Client: The site on this Actinomycetes protein, a transcription regulator with a PadR N-terminal domain, mixes aromatic rings with arginines and lysines. How does a 63-residue minibinder cover the rings while accommodating the charges?

The target: MRRRPDTLLHIEVSILAAGVDLRREGATTFYGFSIAKEIREREGARRLTAHGTLYKALDRMERAGLLASCWEDPLVAARERRPRRRLYEVTSAGEQALAKAQAERPRSTPRPAEGLAGL

The starting binder: SKEERKMEYRYDASEFVSLLKGMNLSKRDRAAMIAAGKTAEESEDEDAVLKAFSILMSIYFNN

Backbone model:
């Protein structure tokens, strides 16, 4: 990866911003499908550059402390007759990283193609 | 566990397929949705299921 360690990828900014918005809507945690839908709703259609980008980003961000995660309560999953989900939430460090990225990126800034394959 | 992650990915992929079926997709995207949906449903390989899910997500984001 060629980006600087303290610089968020576009997908990472999208995850953090969407996660904060979901929290404001009363969903303190999110999972892969729910965050993908929220990103799409916030940002409209976008070309993704690589397969697996979302889940790899979630794993990386958790290792970096920007997200925390846990497995869903098995009783909830059982009541909904589905597998348990890995639930994520944005940490204080994630909120700080998002605020920093937003202060450094005017909304009209051109974005490079983003995806994690080959970066 | 790996099995729990695979089952989660498989379920999420099925939800994406349901969402995409309601969209007006190009022939290329519809074919890719069908193929990825089949892979996600049938594969025992976690990496294949994750890749299929990522394809479905890409189709969703592009439409």
């Amino acid at each position: 990866m060629r980006r600087r360690p303290d610089t968020l990828l576009h997908i990472e900014v999208s995850i953090l911003a969407a996660g904060v918005d979901l929290r404001r809507e009363g969903a303190t945690t999110f999972y892969g499908f729910s965050i993908a839908k929220e990103i799409r709703e916030r940002e409209g259609a976008r070309r993704l550059t690589a397969h697996g980008t979302l889940y790899k980003a979630l794993d990386r961000m958790e290792r970096a402390g920007l997200l925390a995660s846990c497995w869903e309560d098995p009783l909830v999953a059982a009541r909904e007759r589905r597998p348990r989900r890995r639930l994520y939430e944005v940490t204080s460090a994630g909120e700080q990283a998002l605020a920093k990225a937003q202060a450094e990126r005017p909304r009209s800034t051109p974005r490079p193609a983003e995806g994690l394959a080959g970066l | 566990s790996k099995e729990e992650r695979k089952m989660e990915y498989r379920y999420d992929a099925s939800e994406f397929v349901s969402l995409l079926k309601g969209m007006n997709l190009s022939k290329r995207d519809r074919a890719a949705m069908i193929a990825a949906g089949k892979t996600a449903e049938e594969s025992e390989d976690e990496d294949a299921v994750l890749k299929a899910f990522s394809i479905l997500m890409s189709i969703y984001f592009n439409n």

Consultant: We can compare each mutant with the incumbent, the best design so far. All structures and binding effects here are computed, not measured.

Client: If Ser54Glu is made, does binding suffer?

Consultant: No, it is predicted to hold steady. In binder helix 3, serine touches the target's His51 and hydrogen-bonds to its Gly52 backbone. Glutamate bonds to target Thr53 instead, perhaps an even trade, although binder Phe16 also loses contact with target Ala36.

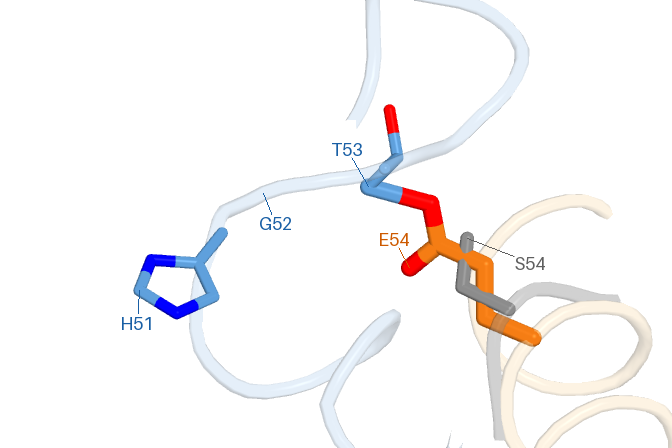
Ser54Glu near target His51, Gly52 and Thr53, with the old side chain gray, the new one orange and target residues blue. The close-ups each come from a single predicted structure, whose polar contacts are dashed; the description keeps to bonds found in a majority of the models.

Client: How does Glu15Leu affect the thermodynamic favourability of binding?

Consultant: Predicted favourability goes down. This helix 1 glutamate lies against target Phe33 and forms a salt bridge with target Arg85. Leucine cannot pair with a charge, but the mutant has no reliable modelled placement, so the cause remains uncertain.

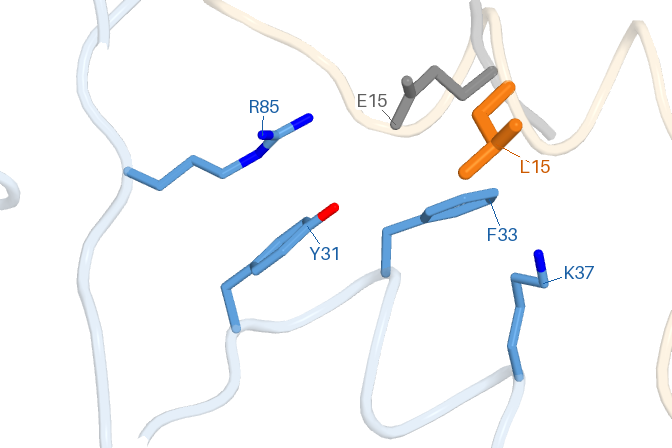
Glu15Leu with target Tyr31, Phe33, Lys37 and Arg85.

Client: Does Met57Ile weaken or strengthen binding?

Consultant: Neither, in the model. Methionine in helix 3 rests on target Leu54, while the branched isoleucine meets target Tyr55. One hydrophobic contact seems to substitute for another.

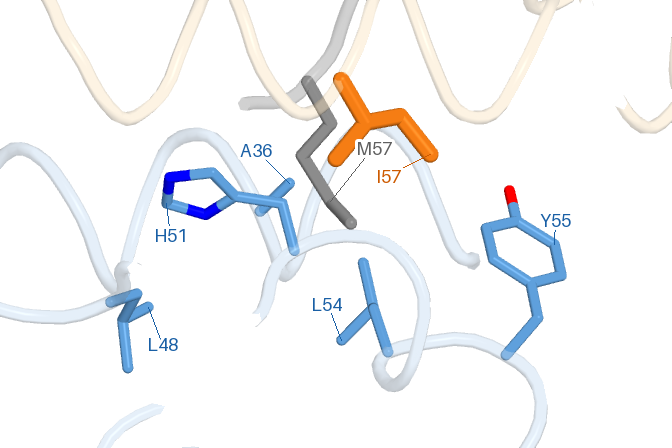
Met57Ile with target His51, Leu54 and Tyr55.

Client: Evaluate Ala31Ile: better binder, worse binder, or equivalent?

Consultant: Equivalent, by prediction. The position is in helix 2, and neither residue keeps a consistent contact with the target, so the extra bulk probably has nothing to grip.

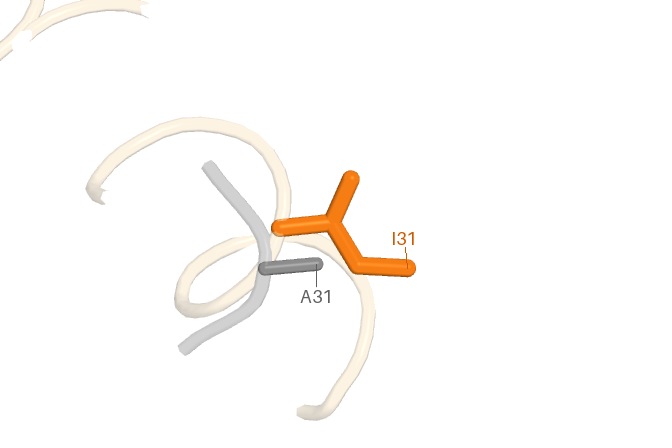
Ala31Ile, with no target residue close enough to show.

Client: If we swap in Asn63Asp, does the binder hold on any differently?

Consultant: Yes, its predicted hold is far weaker. The binder's terminal asparagine hydrogen-bonds through its backbone to target Arg40. Aspartate could in principle keep that bond, and the mutant cannot be placed with confidence, so the contacts leave this large loss unexplained.

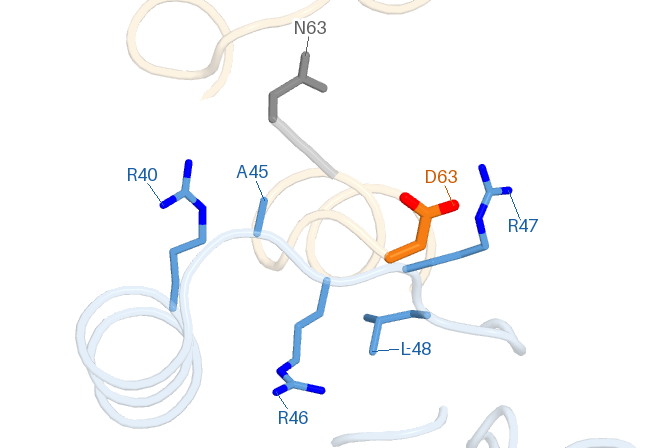
Asn63Asp with target Arg40, Arg46 and Arg47.

Client: Would binding suffer with Tyr9Asp?

Consultant: Yes, it is expected to. Tyrosine in helix 1 leans on target Tyr55, and the mutant's arrangement is uncertain. A short, acidic side chain plausibly covers that ring poorly.

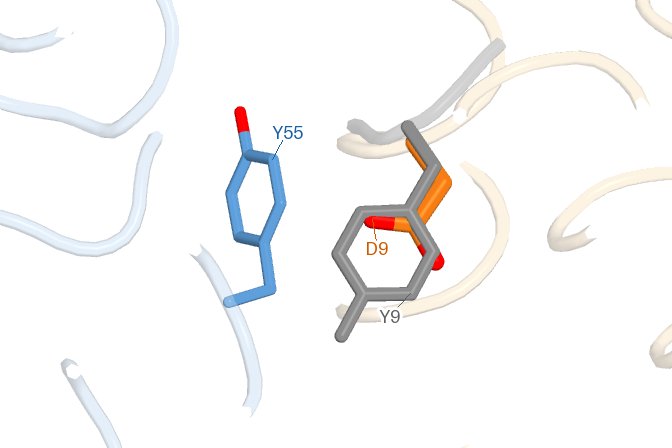
Tyr9Asp with target Tyr55.

Client: What does Met57Leu do to the favourability of binding?

Consultant: It is unaffected in the prediction. Leucine keeps methionine's contact with target Leu54, while binder Arg5 slips off target Trp71. With isoleucine also tolerated, this position appears to accept various medium-sized hydrophobic residues.

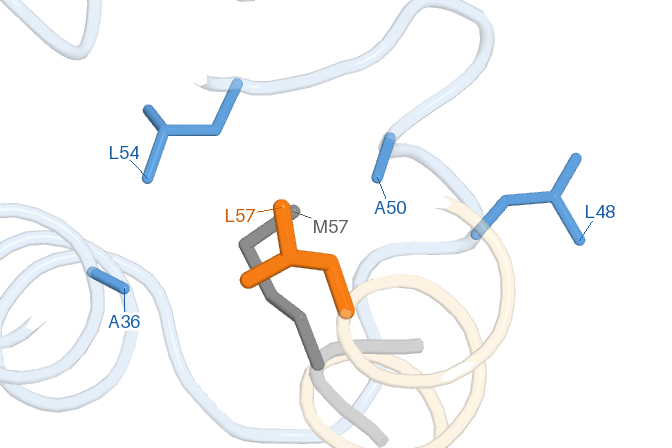
Met57Leu with target Ala36, Leu48 and Leu54.

Client: Does Asp12Pro strengthen binding or weaken it?

Consultant: It weakens predicted binding. Aspartate sits against target Phe33 and hydrogen-bonds to target Tyr55. There is no dependable structure for the mutant, but proline's side chain cannot make that bond and may also distort helix 1.

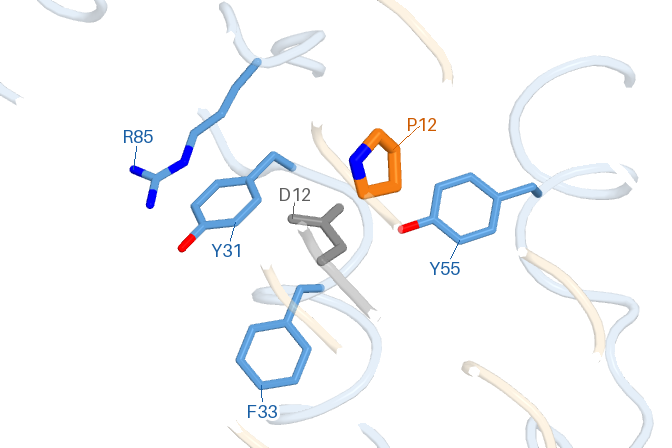
Asp12Pro with target Tyr31, Phe33 and Tyr55.

Client: Is Tyr9Arg a better binder, a worse one, or equivalent?

Consultant: Equivalent, as modelled. Arginine preserves the contact with target Tyr55 and adds a salt bridge to target Asp59, for no net gain. Its long chain may cover the ring much as tyrosine does, whereas aspartate would offer less surface and face a like charge.

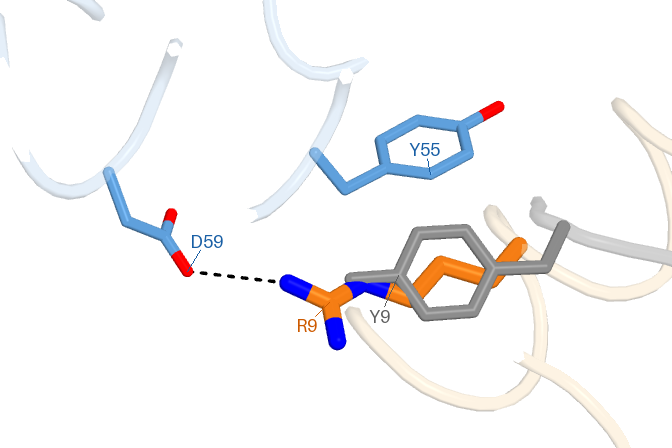
Tyr9Arg with target Tyr55 and Asp59.

Client: Does Ile55Thr change the binder's hold?

Consultant: Not really; the computed hold is about the same. This helix 3 isoleucine only grazes target His51, and threonine makes no lasting contact, so there is probably little to lose.

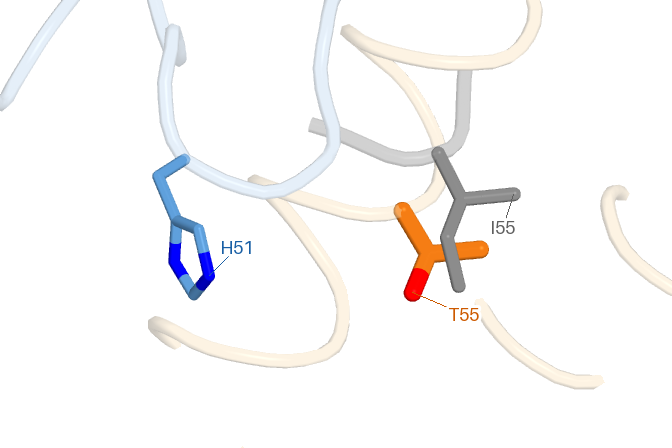
Ile55Thr with target His51.

Client: If Phe53Leu is made, does binding suffer?

Consultant: No, predicted binding improves greatly, and this mutant replaces the starting design as incumbent. Both side chains reach from helix 3 to target Tyr55, but binder Asp12 now gains a hydrogen bond to the backbone of target Phe33. The smaller leucine may let neighbouring helix 1 settle more snugly.

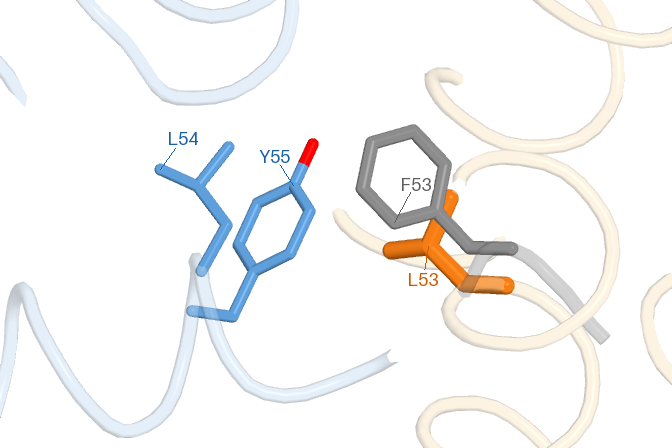
Phe53Leu with target Leu54 and Tyr55.

Client: How does favourability respond to adding Tyr11Ala?

Consultant: It goes up in the model, making this the incumbent. Tyrosine in helix 1 touches the target's Arg82 and Pro83; alanine keeps only Pro83. Binder Glu8 gains contact with target Tyr55 and a hydrogen bond to target Tyr88, and binder Met7 reaches target Trp71. In exchange, binder Glu4 loses its salt bridge to target Arg84, and binder Arg5 leaves the target's Trp71 and Arg86. Removing a bulky ring beside the target loop seems to let the helix reseat.

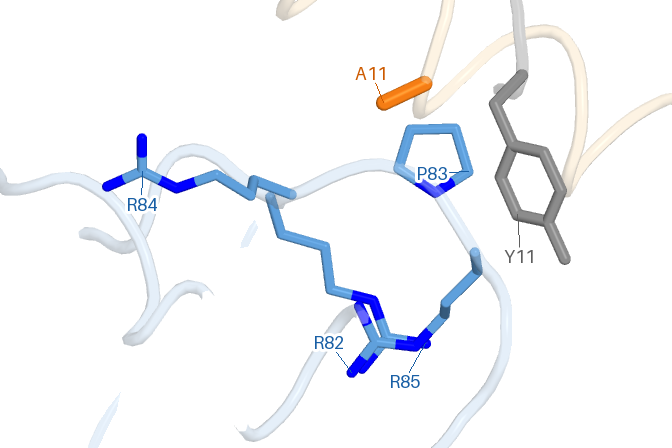
Tyr11Ala with target Arg82, Pro83, Arg84 and Arg85.

Client: Does Phe61Thr weaken or strengthen binding?

Consultant: Neither; predicted binding is steady. Near the end of helix 3, phenylalanine touches the target's Ala36, Arg40 and Leu48. Threonine retains just Leu48, suggesting that the ring's wider reach adds little.

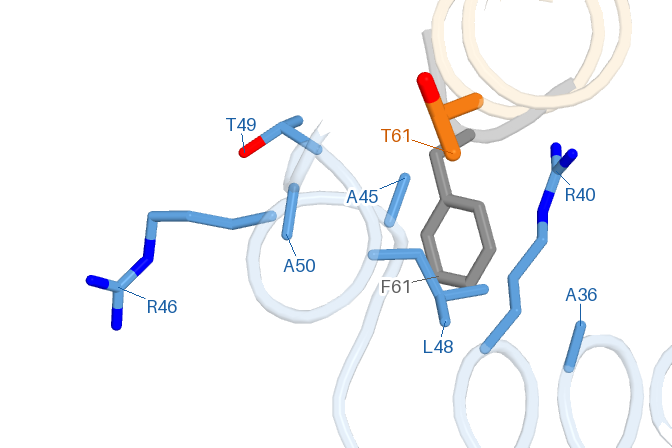
Phe61Thr with target Ala36, Arg40 and Leu48.

Client: How does Phe61Ser rate: better, worse, or equivalent?

Consultant: It is a predicted equivalent. Serine likewise keeps target Leu48 and gives up the other two contacts, so even threonine's methyl group appears dispensable.

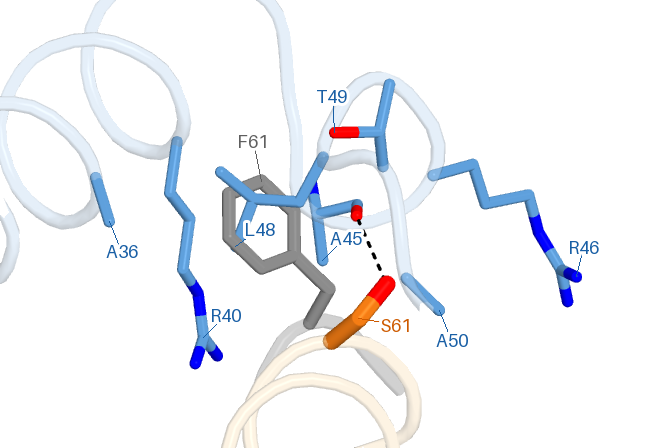
Phe61Ser with target Ala36, Arg40 and Leu48.

Client: With Phe16Ile swapped in, does the binder hold on differently?

Consultant: Yes, it is predicted to hold on better, and the mutation joins the incumbent. Both residues lie against target Phe33 from helix 1, so the contacts alone do not explain the gain. A compact aliphatic group may simply fit that ring better.

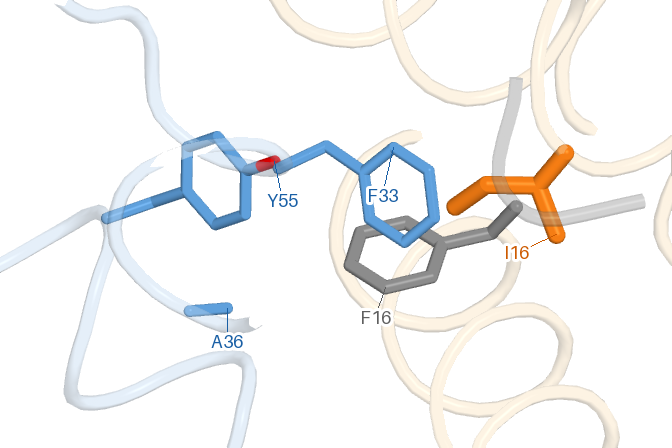
Phe16Ile with target Phe33, Ala36 and Tyr55.

Client: Would Glu15Val make binding suffer?

Consultant: No, it is expected to hold steady. Valine stays on target Phe33 but gives up glutamate's hydrogen bond and packing with target Tyr31 and its salt bridge to target Arg85. Binder Asp12 also stops resting on Phe33. New contacts may compensate: binder Ala11 with target Arg85, and binder Met57 with target Phe33. The salt bridge thus looks optional in this incumbent. Leucine's poorer result comes in the starting design, so either shape or background could account for the difference.

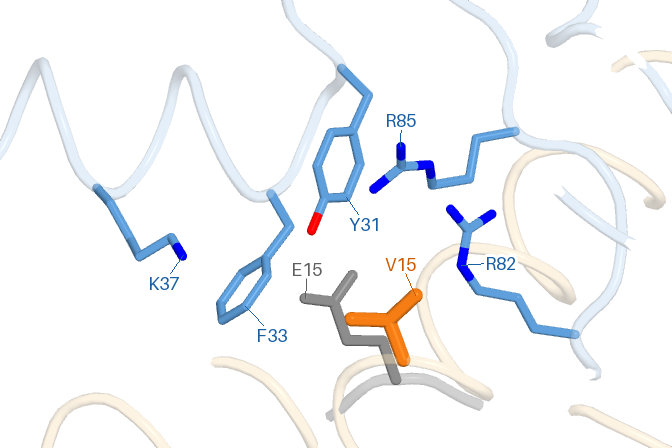
Glu15Val with target Tyr31, Phe33 and Arg85.

Client: How is the favourability of binding affected by Met7Arg?

Consultant: Computed favourability is essentially unchanged. Both side chains extend from helix 1 onto Trp71 in a target strand, where arginine's long stem can probably stand in for methionine.

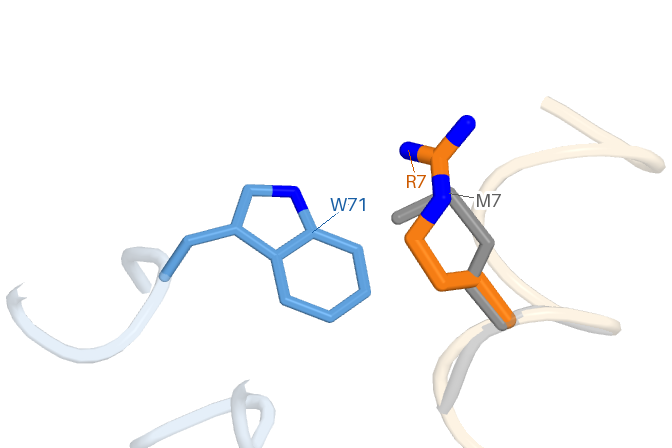
Met7Arg with target Trp71.

Client: Is binding weakened or strengthened by Phe61Leu?

Consultant: Neither, according to the prediction. In this incumbent, phenylalanine touches the target's Phe33, Ala36, Lys37, Arg40 and His51. Leucine keeps Lys37 and Arg40, along with the hydrogen bond from its own backbone to Arg40, while binder Ser14 loses target Pro83. Again the ring seems unnecessary.

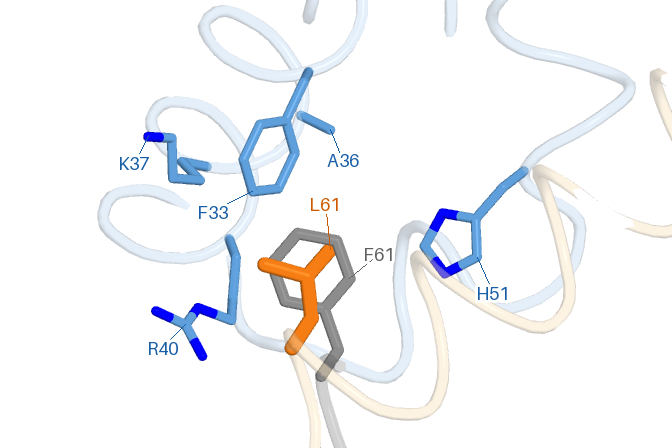
Phe61Leu with target Phe33, Ala36, Lys37, Arg40 and His51.

Client: Which design comes out best overall?

Consultant: Phe53Leu+Tyr11Ala+Phe16Ile, which is predicted to bind far better than the start and has a confidently modelled interface.

Its sequence: SKEERKMEYRADASEIVSLLKGMNLSKRDRAAMIAAGKTAEESEDEDAVLKALSILMSIYFNN

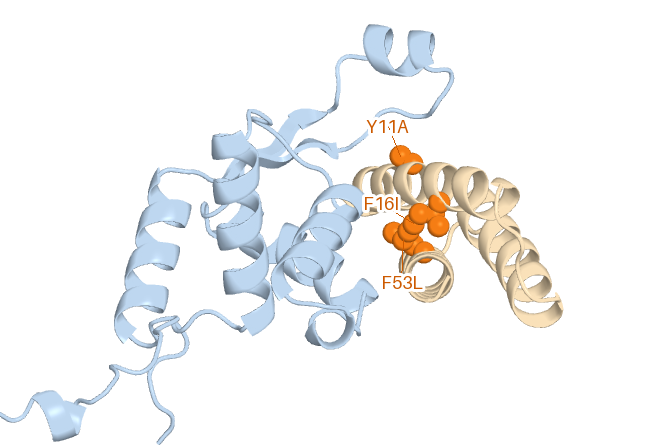
The whole complex, with the target pale blue, the binder pale orange and the side chains of Phe53Leu+Tyr11Ala+Phe16Ile as orange spheres.

Client: So what does this target want from a binder?

Consultant: The predictions favour compact hydrophobic residues at three places on helices 1 and 3: Leu53 against target Tyr55, Ile16 against target Phe33, and Ala11 beside target Pro83. Each outperforms the aromatic residue it replaces.

Polar groups complete the modelled interface. Binder Asp12 hydrogen-bonds to the target's Tyr55 and Phe33 backbone, binder Glu8 bonds to target Tyr88, and binder Asp47 pairs with target Lys56, though the latter two are never varied. On the binder, long side chains serve at positions 7 and 9, medium hydrophobic ones serve at 57, and position 61 tolerates small or large residues.

The predictions argue against aspartate at binder position 9, proline at 12, leucine at 15 and especially aspartate at 63, at least in the starting design. Overall, they appear to favour a close fit around the target's rings more than an additional salt bridge.